# A nanobody against insulin-like growth factor-binding protein 7

An arginine stands just beyond a double-glycine loop, a long positive side chain in a site rich in acidic residues. That site belongs to insulin-like growth factor-binding protein 7 from a percomorph fish, possibly represented here by a single domain. The binder was a 123-residue nanobody.

Target sequence: LNSVCLPPAPVIVTPPGQVYNVSGSQVYLSCEAVGVPTPVLTWRKVLGGKRKAALLPGDRDNLAIQTRGGPEKHQVTGWVLISPLTEEEDGSYECHAFNSKGEASAIGEIHLVESIDEIKTGLKEDEL

Starting nanobody: QVQLQESGGGLVQPGGSLRLSCAASGDTSHPLQTGWYRQAPGHQRELVAVKEGRRRETYTESVKGRFTISRDNARKMVYLQMNSLKPEDTAVYYCNAEIIVERGGLVSVDDYWGQGTQVTVSS

In silico complex, binder last:
Amino acid sequence: LNSVCLPPAPVIVTPPGQVYNVSGSQVYLSCEAVGVPTPVLTWRKVLGGKRKAALLPGDRDNLAIQTRGGPEKHQVTGWVLISPLTEEEDGSYECHAFNSKGEASAIGEIHLVESIDEIKTGLKEDEL
Amino acid sequence: QVQLQESGGGLVQPGGSLRLSCAASGDTSHPLQTGWYRQAPGHQRELVAVKEGRRRETYTESVKGRFTISRDNARKMVYLQMNSLKPEDTAVYYCNAEIIVERGGLVSVDDYWGQGTQVTVSS
């Protein structure tokens, strides 16, 4: 990121991806946004049908939200941390970044699989 | 843009079976919910079976134990296995998908429908 090229309205520069793991494991999603002023970043679990997206972290014991960044960087990074992974966390997650100039959002997915053998080549350096 | 195409409908005797298929094309990288609805003459369209994620399935009460929804994400296919068919199952069956899309830097959920396939259960 170049200091002279930061946009006023938020831009998600590192969207959350797809992560795969088994029940009982630890997983996370990450999301990075830039903007001037520095955006506020929130997470929601996206639900289907007539249900509405649920703002995280909610009241789950196994899920935490962390953020890092500051005003002088005009950048914020957020994480959804889950330990242990259960069927309740399987699904789609929205990273939403907001400031006075606009908003942006991106989708990430957590896929619960039956065994490590079903974890294809989707393991990345940014997974635990 | 997502397009859905049903197949597998037809005429069947009471007690028979049919398997409906729904082929999806276009950007289906973030499916939220997929499934089947039906509409009989003089009735509103009703949920038959939907699948959200890998394990959450919802069936209307009248088809539980007789119908099974399944999904093949690699082939972009959704199926409805219909067993022990009854005359009251006669309807046009529609494939539905709720797809998470990104437009203008924002996430939203779009609703897509097929054109329907006729299922007729009669002797």

Numbering runs sequentially along each chain, without an antibody scheme. Every structure and outcome here came from a prediction model, and none from an experiment. Each round made replacements in the parent sequence, the best design so far, and only a variant that ranked higher became the next parent.

## CDR2 and the glycine loop

Round 1 combined Q33L+R55Y+L106F, and the variant ranked higher, becoming the parent sequence. In CDR2, Arg55 had formed salt bridges with the target's Glu87 and Glu114. Tyr55 instead lay against target Glu87, Asp90 and Leu112 and hydrogen-bonded to the Leu112 backbone. In CDR1, Leu33 settled on target Gly48, which glutamine had only grazed. In CDR3, Phe106 kept leucine's contact with target Glu103 but lost Ala104. Tyrosine's ring and hydroxyl plausibly suited their partly polar surroundings, though the gain belonged to all three replacements together.

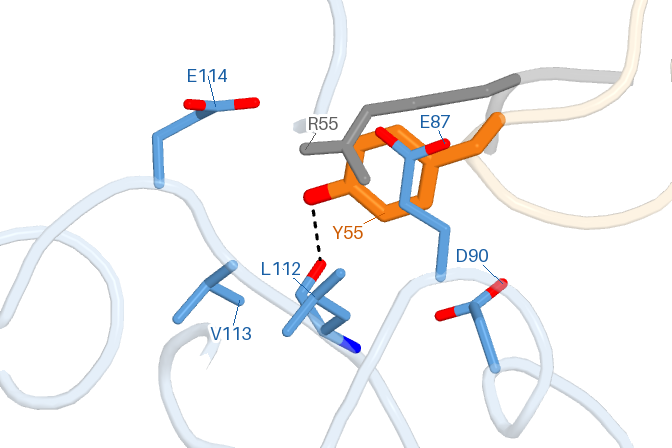
R55Y near target Glu87, Asp90, Leu112 and Glu114, with the old side chain gray, the new one orange and target residues blue. Dashes in these pictures mark polar contacts in a single prediction; the text follows the consensus of the predictions, so the two can differ.

Round 2, P31V+L33Q+Y55R+V101Q, ranked far lower, and the model could not place the nanobody reliably. The reversions removed Leu33 from target Gly48 and Tyr55 from beside Leu112, while the binder's Pro31 and Val101 had made little or no contact. The starting design had docked with Gln33 and Arg55, so those alone were an incomplete explanation.

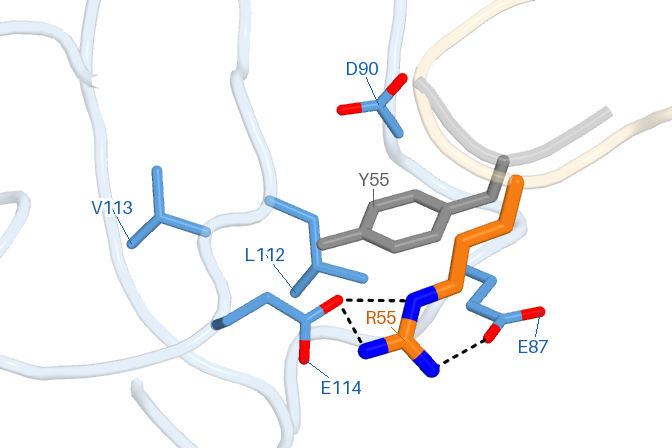
Y55R beside target Glu87, Asp90, Leu112 and Glu114.

In round 3, L33F alone sharply decreased predicted affinity and left no dependable complex. Leucine had rested directly on target Gly48. A glycine loop presents mostly backbone, and there was probably too little room against it for a rigid phenyl ring.

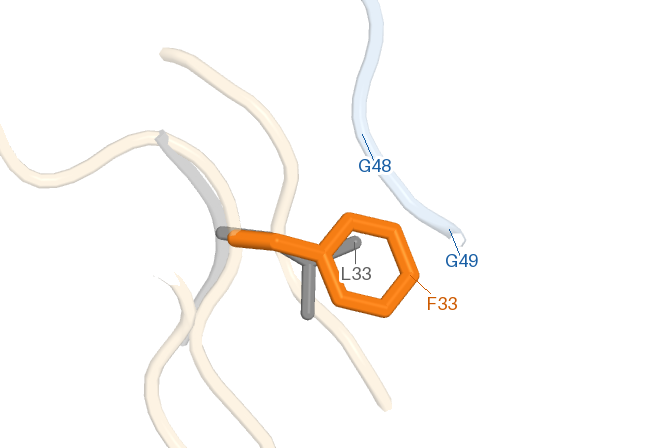
L33F next to target Gly48 and Gly49.

Round 4 brought Y55F+E98Q+I100F+V107A, a set predicted to be very harmful. Phe55 lacked the hydroxyl that could bond to the target's Leu112 backbone. In CDR3, the set also altered Glu98, bonded to the backbone of target Gly49, and Ile100 and Val107, which both leaned on target Ile107. With no trustworthy structure, the cause remained open.

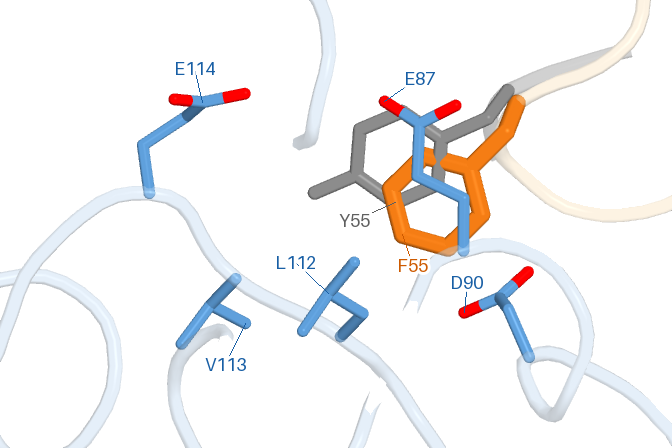
Y55F overlaid on the parent's pose, near target Glu87, Asp90 and Leu112.

L33A+E52R+R54Q+F106G, in round 5, made the nanobody much less likely to bind, by the model. Glu52 had paired with target Arg51, so an arginine there may have been repelled. Gln54 could not keep Arg54's salt bridge to target Glu118, and the smaller residues at 33 and 106 offered less surface to target Gly48 and Glu103. No firm pose emerged to separate these effects.

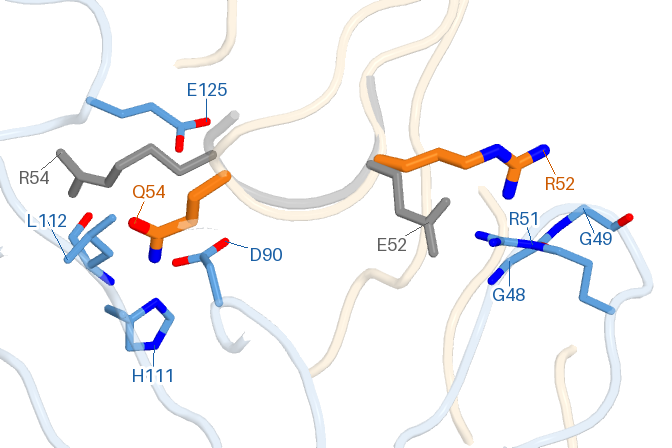
R54Q and E52R on the parent's pose, with target Gly48, Arg51, Asp90 and Leu112.

Round 6 tested G53W+R54H+V109I, which also ranked far lower and had no settled position on the target. Tryptophan added great bulk where Gly53 skimmed target Asp90, and histidine lacked the reach and steady charge of Arg54. Either could have disturbed CDR2, whereas Val109 had only brushed target Val46.

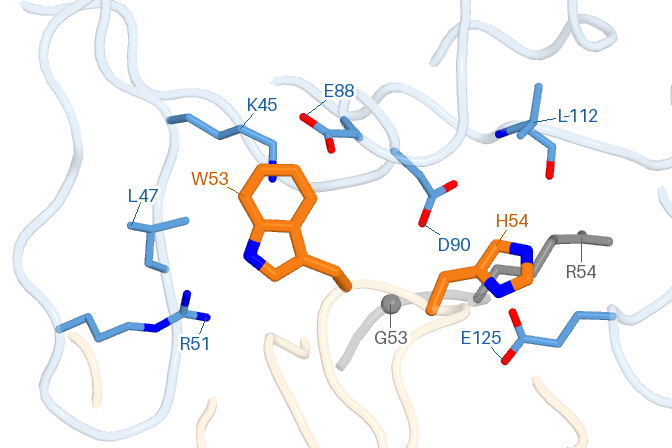
R54H and G53W on the parent's pose, near target Lys45, Glu88, Asp90 and Leu112.

## CDR3 and its neighbours

In round 7, V107A increased predicted affinity and was carried forward. Valine had packed against the target's Glu94, Ser105 and Ile107. Alanine stayed on Glu94 and bonded to it through its own backbone, while the binder's Phe106 gained contact with target His96. The smaller side chain may have let the loop sit closer. This result also suggested that round 4's trouble had come from its other replacements or their combination.

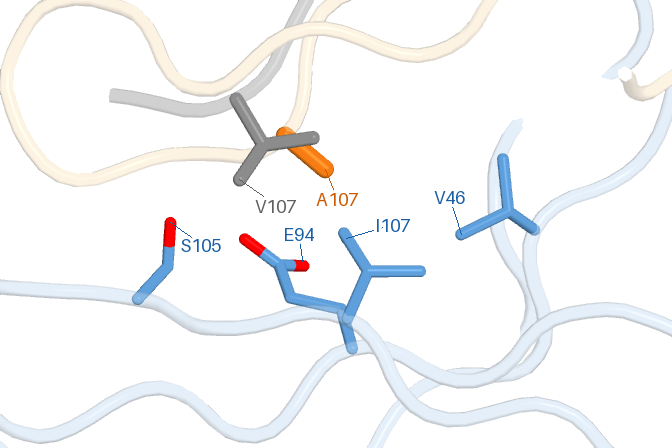
V107A among target Val46, Glu94, Ser105 and Ile107.

Round 8 made only E98N, predicted to be strongly harmful. Glu98 had touched target Gly48 and hydrogen-bonded to the Gly49 backbone, but the variant had no reliable pose. Asparagine is both shorter and uncharged, so lost reach or lost charge could have been responsible.

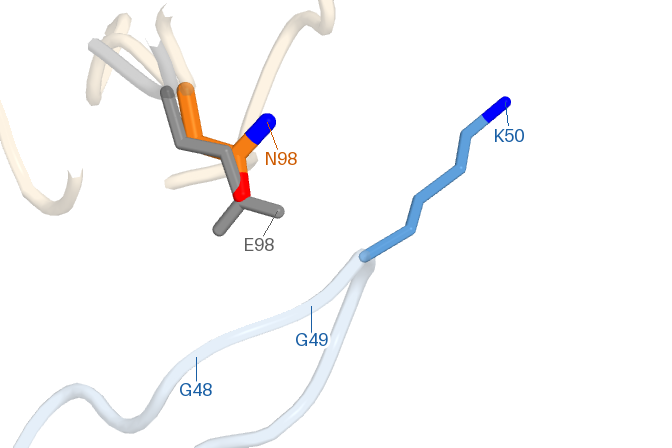
E98N beside target Gly48, Gly49 and Lys50.

With K51H+Y55N+R56N in round 9, the ranking fell steeply and the docking became uncertain. The binder's Lys51 had only skirted target Asp126, and Arg56 had no lasting partner. Losing the Tyr55 ring from target Glu87, Asp90 and Leu112 was the likeliest cause, though it was not isolated.

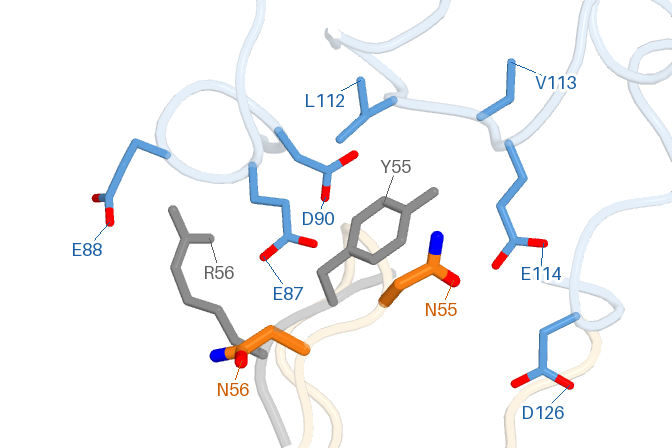
Y55N and R56N on the parent's pose, near target Glu87, Glu88, Asp90 and Leu112.

Round 10's L33Q+Y55H+F106L was far less likely to bind, by the model, and gave no credible complex. Two replacements restored starting residues facing target Gly48 and Glu103. The third kept a ring at 55, but histidine may have been too short to reach the target's Leu112 backbone as tyrosine had.

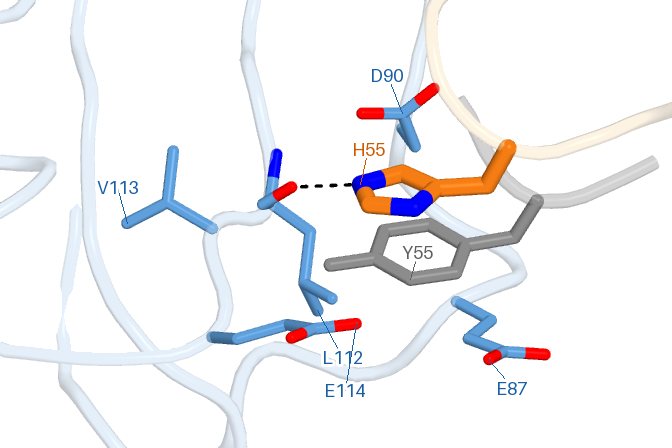
Y55H near target Glu87, Asp90 and Leu112.

## The target's strands

Round 11 introduced L33A+I100H+E102Y, and predicted affinity increased greatly, making this the parent sequence. His100 kept isoleucine's packing on target Val46 and Ile107 and added a hydrogen bond to Ser92. Tyr102 lay on target Ala106, where glutamate had only grazed Ser105. Ala33 drew back to a light touch on the glycine loop.

Elsewhere, the binder's Asn96 and Glu98 gained bonds to target Lys50, while His30 lost target Ile107 and Glu109. Rings with polar groups seemed to suit these strands, and one less negative charge may have helped near their glutamates, but no replacement was tested separately.

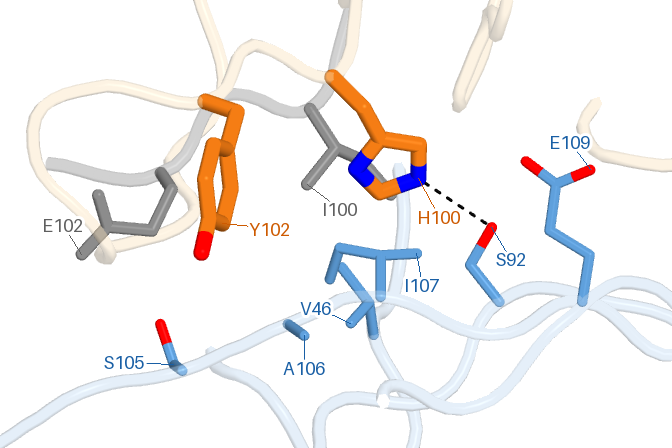
I100H and E102Y against target Val46, Ser92, Ala106 and Ile107.

S108D, in round 12, was predicted to be harmless but no help, and the parent stayed. Neither serine nor aspartate at this CDR3 position made lasting contact with the target, so the new charge apparently had little to act on.

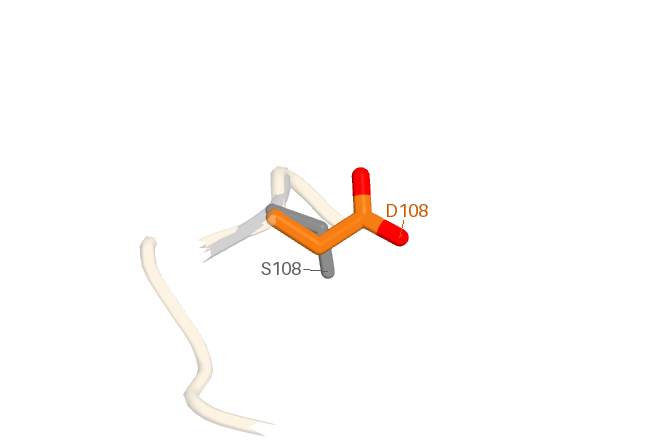
S108D, with no target residue close enough to be drawn.

Round 13 applied N96Q+H100F+Y102F+F106V and ranked far lower, with no dependable pose. Phe100 could not reproduce histidine's bond to target Ser92, and Gln96 lengthened a side chain already bonded to target Lys50. Tyr102 lost its hydroxyl, and Val106 offered less cover for target Glu103 through Ser105. Any of these might have mattered.

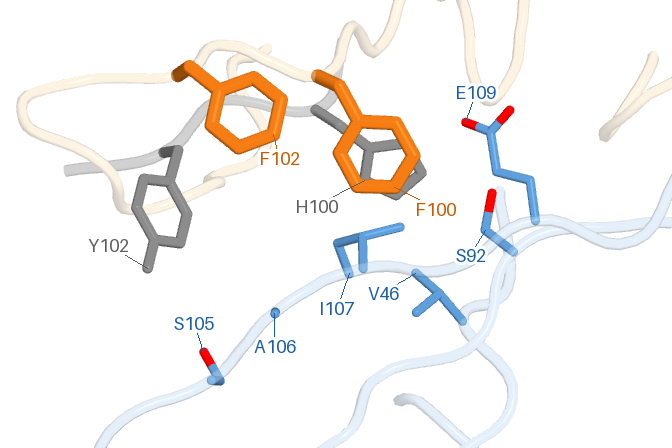
H100F and Y102F on the parent's pose, with target Val46, Ser92, Ala106 and Ile107.

## CDR1 and the target's tail

In round 14, P31V left predicted affinity about unchanged and was not kept. Proline had no steady partner, whereas valine packed on the target's last residue, Leu128. A hydrophobic contact with a possibly mobile chain end seemed to be worth little by itself.

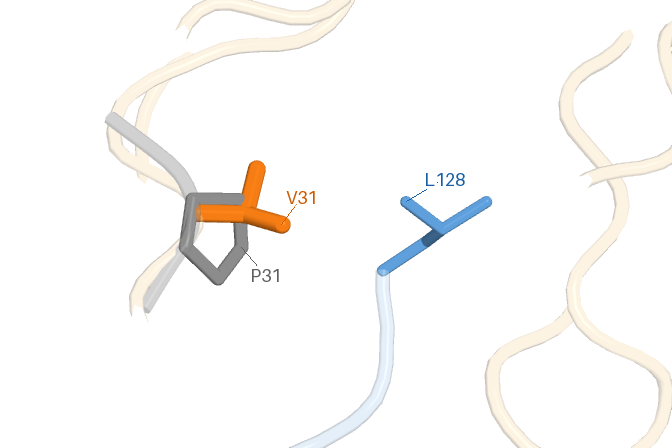
P31V beside target Leu128.

Round 15 tried P31V+E57T+E98Q+F106L, which was predicted to be helpful and became the parent sequence. Val31 again met target Leu128, and the binder's Thr28 and Ser29 now bonded to target Asp126. Gln98 gave up glutamate's salt bridge to target Lys50 but bonded to the Gly48 backbone and packed on Arg51. Leu106 covered target Glu103 and Ala104, and position 57 remained out of contact.

Glutamine has glutamate's length without its charge, which suggested that reach had been the problem in round 8. The binder's Glu52 also lost its salt bridge to target Arg51, while Arg56 no longer sat near that like charge. The gain could not be assigned to one replacement.

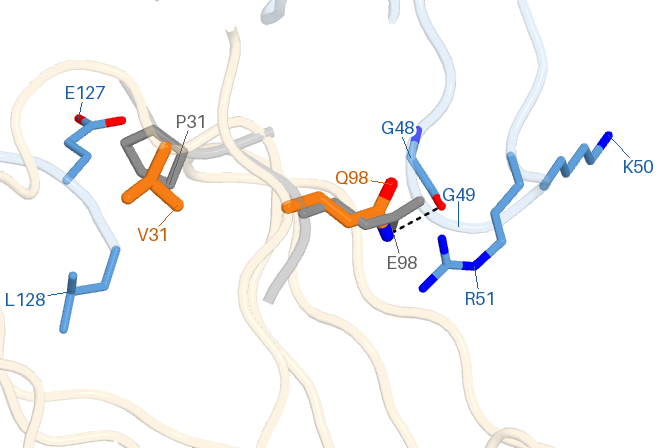
E98Q and P31V with target Gly48, Lys50, Arg51 and Leu128.

## Across CDR2 and CDR3

Predicted affinity decreased sharply with round 16's G53S+H100I+Y102E+A107L, and the model found no clear placement. The set removed His100's bond to target Ser92 and Tyr102's bond to the target's Ile107 backbone. It also enlarged Ala107, which sat against target Ser105, and Gly53, near target Asp90. Lost bonds and crowding were both plausible causes.

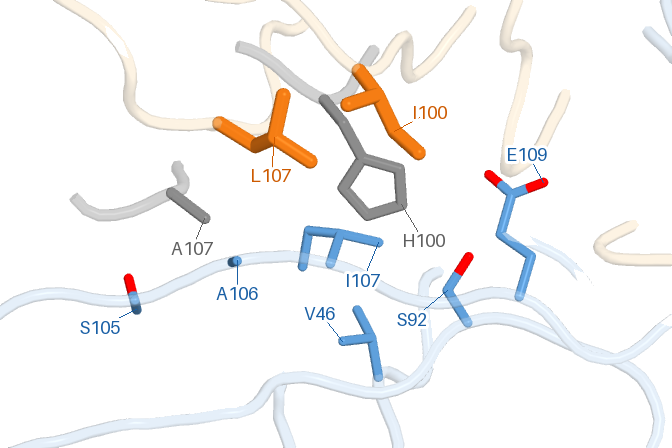
A107L and H100I on the parent's pose, near target Ser92, Ser105 and Ile107.

In round 17, N96D+Q98W+L106F ranked far lower and yielded no convincing complex. Asn96 had bonded to target Arg51, which aspartate might also have done, and earlier parents had accepted Phe106. Suspicion therefore fell on tryptophan, probably too large for Gln98's place against target Gly48 and Arg51.

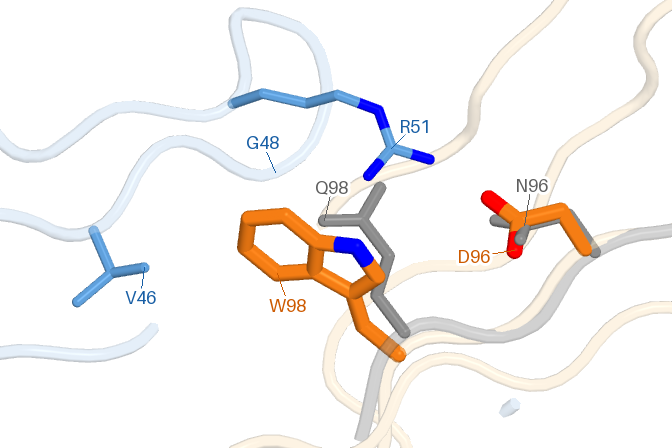
Q98W and N96D on the parent's pose, with target Val46, Gly48 and Arg51.

Round 18, Y55R+H100I+Y102L+A107V, was predicted to be severely harmful, again without a reliable pose. It removed the three rings that hydrogen-bonded to target Leu112, Ser92 and Ile107, and put more bulk against Ser105. Weakening CDR2 and CDR3 together probably cost too much.

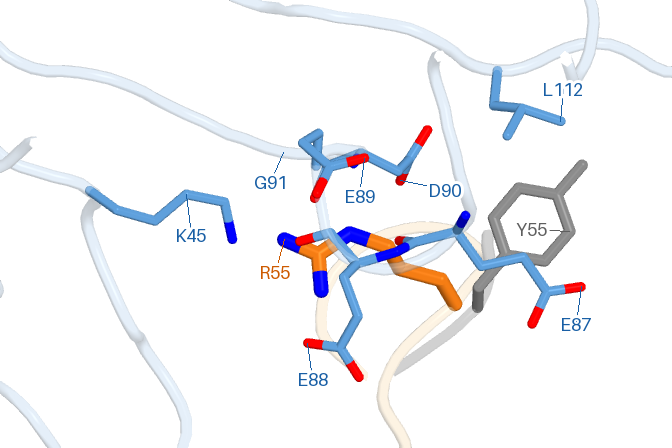
Y55R on the parent's pose, among target Glu87, Glu88, Asp90 and Leu112.

## What the predictions favor on this target

The best design came from round 15. It carried P31V+Q33A+R55Y+E57T+E98Q+I100H+E102Y+V107A, ranked far above the start and had a confidently predicted interface.

Final nanobody: QVQLQESGGGLVQPGGSLRLSCAASGDTSHVLATGWYRQAPGHQRELVAVKEGRYRTTYTESVKGRFTISRDNARKMVYLQMNSLKPEDTAVYYCNAQIHVYRGGLASVDDYWGQGTQVTVSS

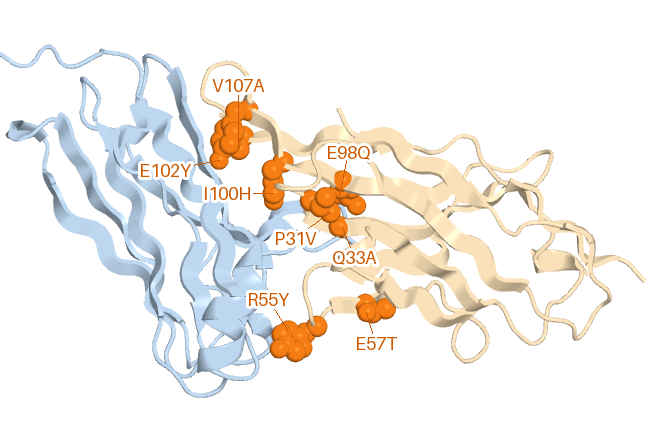
The final complex, with the target pale blue, the binder pale orange and side chains that differ from the start as orange spheres.

In CDR2, the predictions favored tyrosine at 55, packed among target Glu87, Asp90 and Leu112 and bonded to backbone. Beside it, Glu52 held the glycine loop and Arg54 paired with target Glu118 and Glu127. Every variant that replaced one of these three ranked far lower, though always with other changes present.

Along the target's strands, they favored rings that both pack and hydrogen-bond: His100 at target Ser92 and Tyr102 at target Ala106 and Ile107. A small alanine at binder position 107 was the one replacement shown to help alone, while 106 accepted leucine or phenylalanine.

Around the glycine loop and target Arg51, the preference was for Asn96, glutamine or glutamate at 98, and alanine or leucine at 33. CDR1 and the nearby framework also gripped the target's tail, although Val31's contact there brought no predicted gain alone.

The clearest things to avoid were phenylalanine at 33 and asparagine at 98. More tentatively, the predictions argued against large side chains at 53, 98 and 107, and against removing the polar groups from the rings at 55, 100 and 102.